# Mutations in a nanobody designed against a bacterial DUF2383 protein

The target, a bacterial DUF2383 domain-containing protein or one domain of it: MSSGDQSSGRETTLVDNEVYNLITTISSKLEGLAAYRKYEQDGQANDPIWRELRQQDEQAVRRLMQQLEQFAQQGKLQAR

The starting nanobody (VHH): QVQLVESGGGSVQPGGSLRLSCVVSGYIDSINLMGWFRQVPGKGLEWVSGISYREGFAYYADSVKGRFTISQDNAKNTVYLQMNSLKPEDTAMYYCAAIVIRRRRREIVDYWGKGTQVTVSS

The site was a helical surface flanked by the target's terminal segments. Binder CDR2 covered target L30, L33, A34, V61 and M65, while CDR3 lay over target Y20, I23 and T24 and ran alongside E11 to L14. The binder's framework met target M65, E69 and L77 to A79. Numbering is sequential along each chain, not by antibody convention.

All structures and changes in binding described here were computed, and none was measured. Each mutant was built from and compared with the reference, the best design so far.

1. R54H left predicted affinity essentially unchanged and was not kept. Neither arginine nor histidine at this CDR2 position held a stable contact with the target.

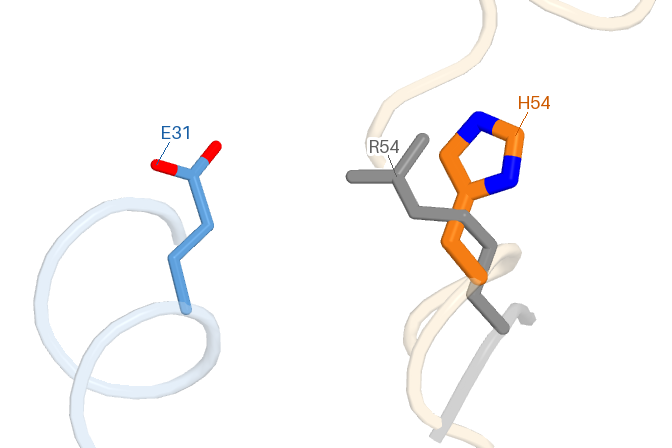
R54H near target E31, with the old side chain gray, the new one orange and target residues blue. Dashes in these pictures mark polar contacts in a single prediction; the text counts only contacts that most of the models share.

2. L33F/R106P/E107S/V109L was disfavored by the calculation and dropped. In the reference, CDR1 L33 grazed the target, while in CDR3, R106 hydrogen-bonded to target N17 and N21, E107 rested on target T13, and V109 on target E11. The mutant could not be placed reliably, leaving the cause unresolved.

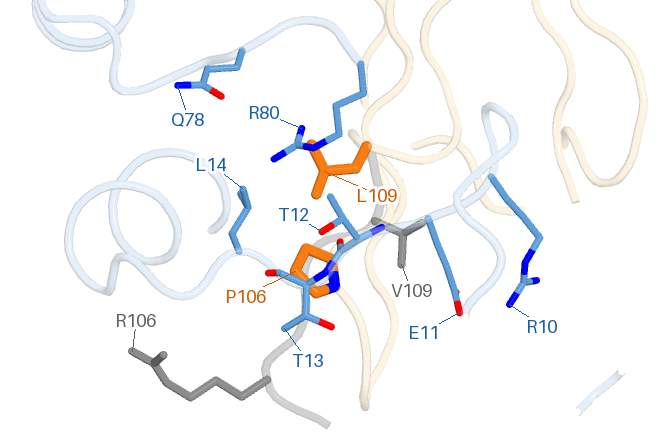
R106P and V109L overlaid on the reference pose, with target R10 to L14, Q78 and R80.

3. I101V scored about level with the reference, which stayed. The shorter CDR3 side chain kept target T24 but no longer reached I23, suggesting that this contact was dispensable.

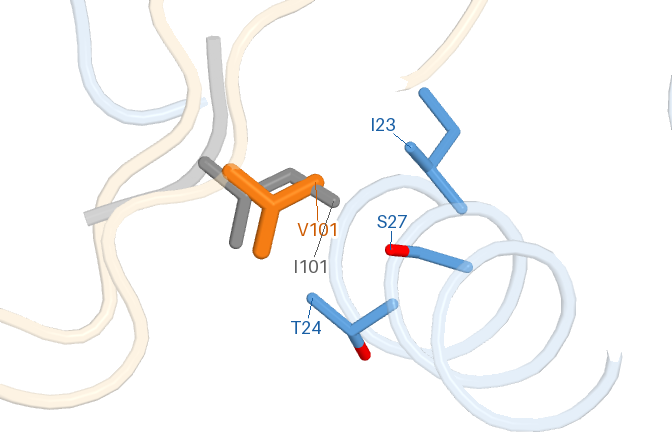
I101V with target I23, T24 and S27.

4. N32D/R106K made no appreciable difference to predicted affinity and was set aside. Binder K106 retained target N17 and Y20 but lacked arginine's hydrogen bond to N21. In CDR1, D32 brought a negative charge near target E31. These apparent drawbacks carried no evident net cost.

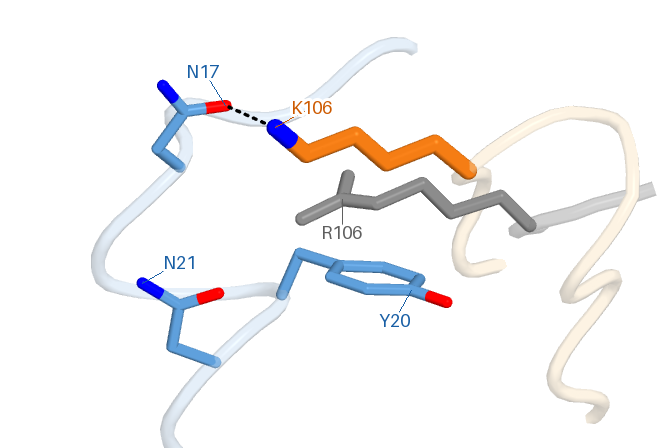
R106K with target N17, Y20 and N21.

5. With R103K/D110E, predicted affinity rose, and this mutant became the reference. CDR3 residue 110, previously marginal, now formed a main-chain hydrogen bond with target T12 and lay against L14 and L77. Binder residue 103 lost its hydrogen bond to target S28. Glutamate's extra methylene may have helped it reach the leucines, although neither mutation was tested alone.

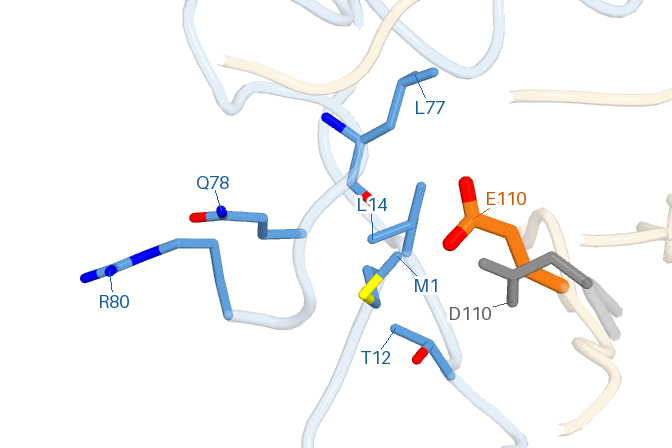
D110E with target T12, L14, L77 and Q78.

6. F57P was superior by the score and was carried forward. The CDR2 phenylalanine had covered target L30, L33 and A34, whereas proline touched only L30. Elsewhere, binder L33 gained target S27, binder W47 gained target L68, and binder E55 no longer sat near the like-charged target E31. The benefit may therefore have come from adjustments beyond the mutated site.

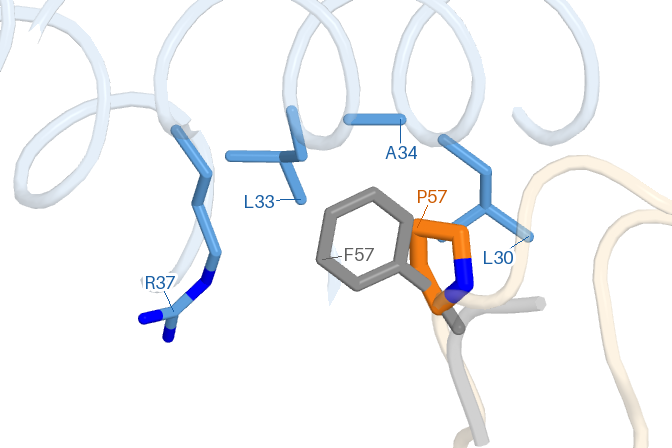
F57P with target L30, L33, A34 and R37.

7. Predicted affinity fell sharply for L33N/S52L/P57A/K103S, which was discarded. Binder N33 hydrogen-bonded to target S27, and L52 in CDR2 reached target E31 as well as L30. However, binder A57 lost target L30, and the pose moved, taking binder I101 off target Y20 and I23 and binder Y111 off target E11. Binder residue 103 stayed peripheral. Added bulk at 52 could have displaced the nanobody, but this was not isolated.

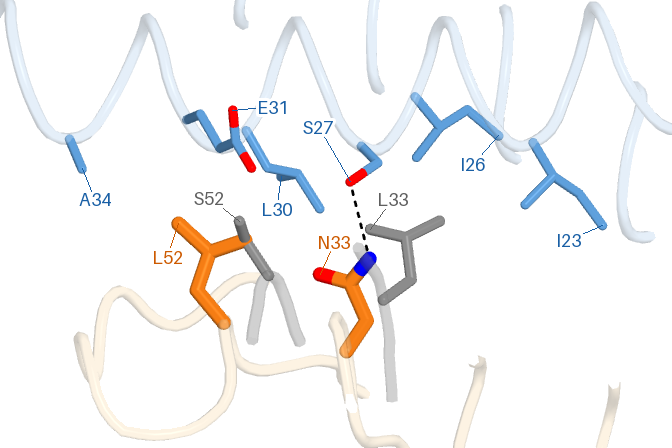
L33N and S52L with target I23, S27, L30 and E31.

8. Y59H/I101Q/R106Y/E107D was strongly disfavored by the calculation and was not retained. No dependable complex emerged. In the reference, CDR2 Y59 had covered target L30, V61 and M65, and CDR3 I101 had covered target Y20, I23 and T24. More polar replacements plausibly suited these largely hydrophobic patches poorly, though the mutations at 106 and 107 may also have contributed.

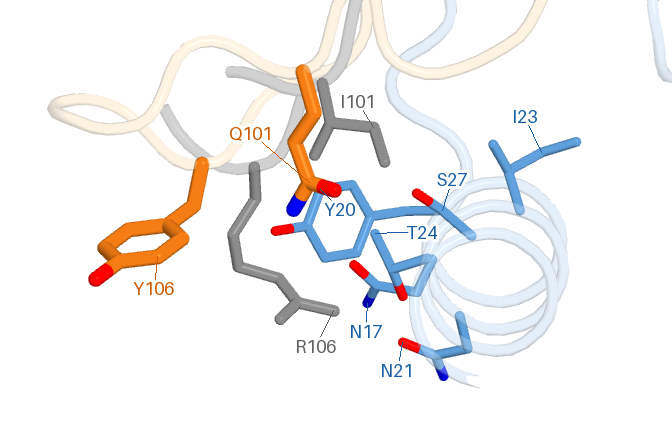
R106Y and I101Q overlaid on the reference pose, with target N17, Y20, N21, I23 and T24.

9. I108V/Y111H proved far inferior by the score, so the reference stood. In CDR3, V108 kept the main-chain bond to target L14 and the contacts with Y20 and I23, while H111 still lay against target E11. The contacts did not explain the loss.

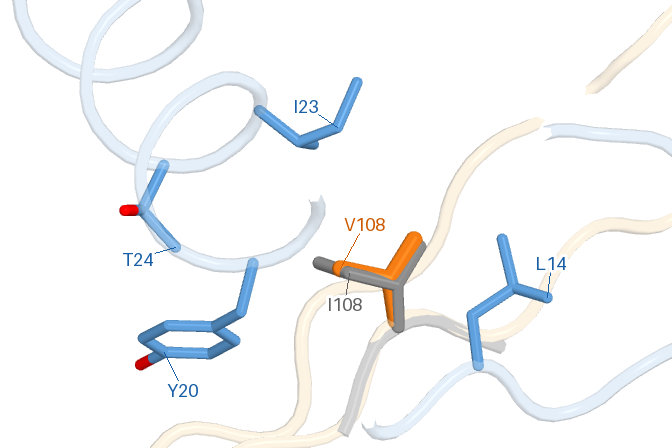
I108V with target L14, Y20, I23 and T24.

10. Y111N was expected to reduce affinity and was rejected. The binder's tyrosine had rested against target E11, whereas asparagine only brushed R10 and E11. Framework contacts gained with target A72 and Q73 did not compensate, suggesting that the broad aromatic ring provided useful packing.

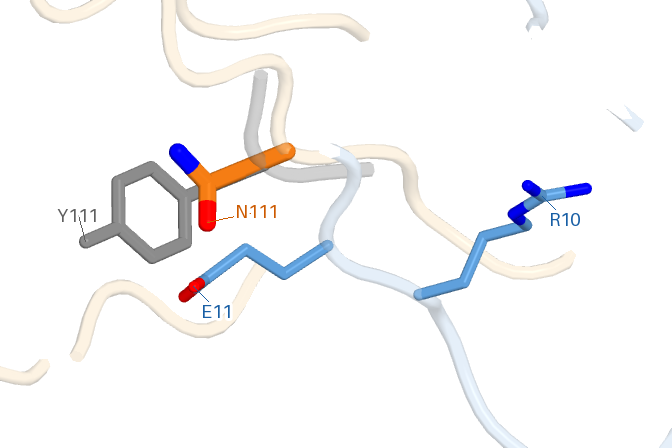
Y111N with target R10 and E11.

11. Y53R/P57F/I108V/E110I increased predicted affinity and became the reference. The main-chain bonds of binder 108 and 110 moved along the target by one residue, from L14 and T12 to V15 and T13. Both side chains now contacted target V15, and I110 also met target L77, a hydrophobic setting likely to suit isoleucine better than glutamate. The restored binder F57 covered target L30, L33, A34 and R37, while R53 in CDR2 made no lasting contact. The new strand register was a plausible source of the gain, but no single mutation could be credited.

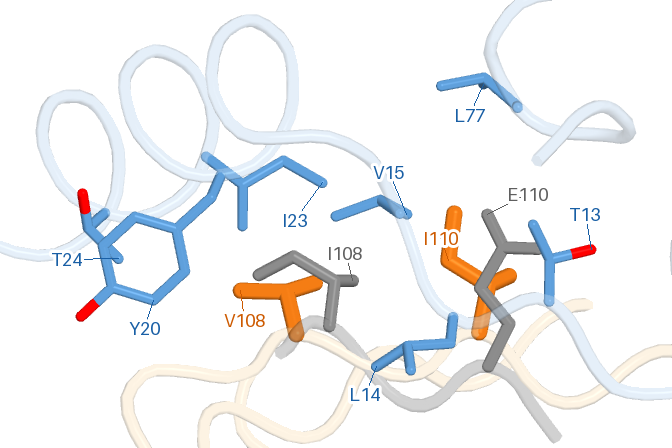
I108V and E110I with target T13, V15, Y20, I23 and L77.

12. L33I was neutral by the score and was not adopted. The CDR1 leucine had only skimmed target I23 and L30, so little seemed to be lost when isoleucine made no persistent contact.

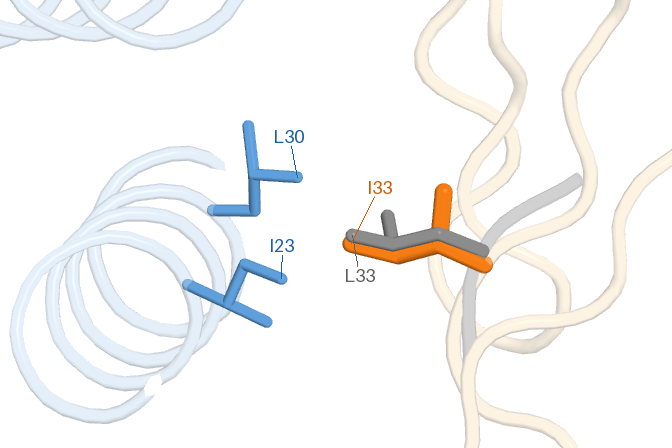
L33I with target I23 and L30.

13. Predicted affinity decreased with I110V, and isoleucine stayed. Valine preserved the main-chain bond to target T13 but lost the packing against V15 and L77. The two side chains differ by just one carbon, so reaching this hydrophobic pair appeared to matter in addition to strand pairing.

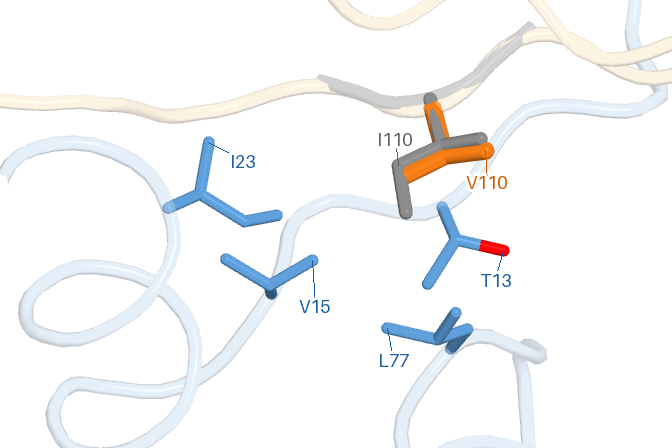
I110V with target T13, V15, I23 and L77.

14. The calculation disfavored Y59F/I101F/V108W/Y111N, and the reference was kept. Binder F59 preserved tyrosine's contacts, but F101 exchanged target I23 and T24 for Y20. Binder W108 extended to target T24 and S27 and gave up packing against V15, while binder N111 hydrogen-bonded to target T12. The large rings may have disturbed the fit of CDR3, although Y111N had already been unfavorable alone in an earlier reference.

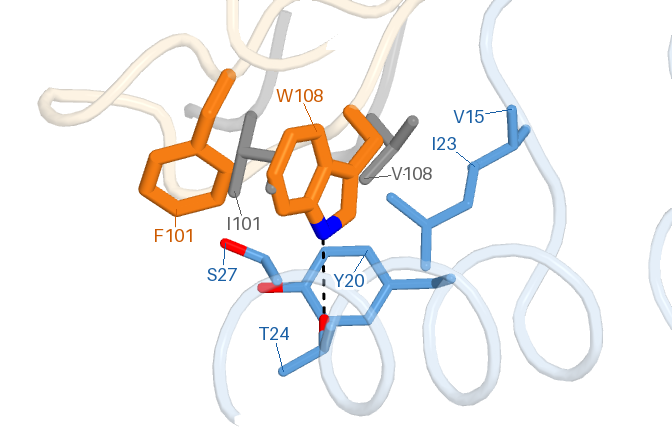
V108W and I101F with target V15, Y20, I23, T24 and S27.

15. D29F/K103R/R106P/E107A was expected to reduce affinity greatly and went no further. Binder A107 largely lost glutamate's contact with target L14, although P106 settled against target Y20. CDR1 residue 29 stayed out of contact, and binder R103 merely grazed target S27. Lost packing or a proline-constrained loop could have contributed, but these modest contact changes hardly accounted for so large a drop.

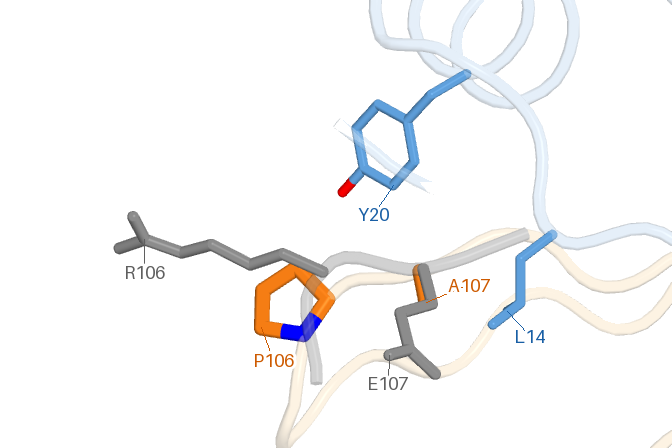
E107A and R106P with target L14 and Y20.

16. For N32D/L33G/V108P/Y111P, predicted affinity fell steeply, leaving the reference in place. The mutant had no trustworthy binding geometry. Binder N32 and L33 had been marginal, but V108 had paired with the backbone of target V15, and Y111 had rested on target T12. Proline lacks an amide hydrogen and fits strands poorly, so disrupted pairing was a likely, though unproven, explanation.

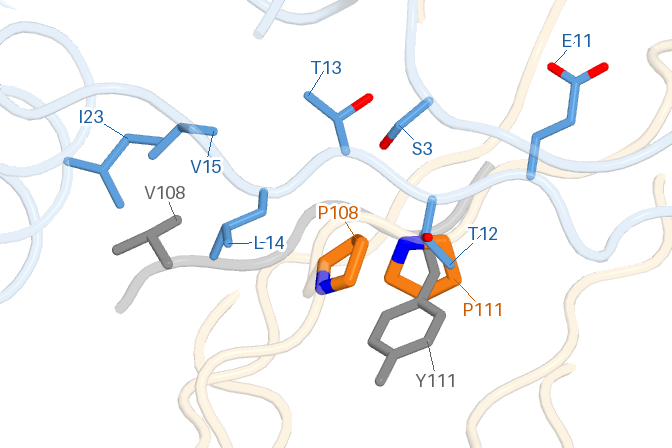
V108P and Y111P overlaid on the reference pose, with target E11 to V15 and I23.

The best design was mutant 11, which differed from the start by Y53R/R103K/I108V/D110I. It was far superior to the start by the score, and its interface was predicted with confidence.

Its sequence: QVQLVESGGGSVQPGGSLRLSCVVSGYIDSINLMGWFRQVPGKGLEWVSGISRREGFAYYADSVKGRFTISQDNAKNTVYLQMNSLKPEDTAMYYCAAIVIRKRRREVVIYWGKGTQVTVSS

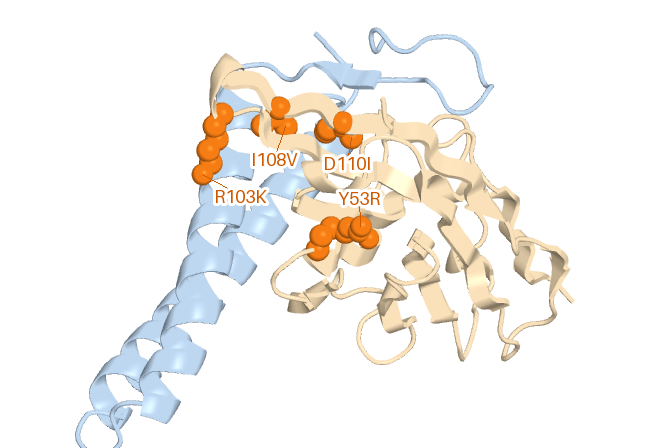
The final complex, with the target pale blue, the binder pale orange and side chains that differ from the start as orange spheres.

The predictions favored a binder whose CDR3 paired as a strand with the target's N-terminal segment while covering the adjacent hydrophobic surface. Binder V108, I110 and framework W112 made main-chain bonds to target V15, T13 and E11, respectively. The clearest side-chain preferences were isoleucine over valine at 110, reaching target V15 and L77, and tyrosine over asparagine at 111. Medium-sized aliphatic residues at binder 101 and 108 suited the surface around target I23.

On the helices, the favored designs placed an aromatic binder Y59 over target L30, V61 and M65, and framework F37, L45 and W47 finally covered target M65, E69, A72, L77 and Q78. Binder 57 accommodated proline or phenylalanine against target L30, with proline preferred in the only direct comparison. Modest substitutions at binder 33 and 54 mattered little. The calculation disfavored combinations containing proline at binder 106, 108 or 111, more polar residues at 59 and 101, or bulky rings at 101 and 108, though none of those mutations was tested alone.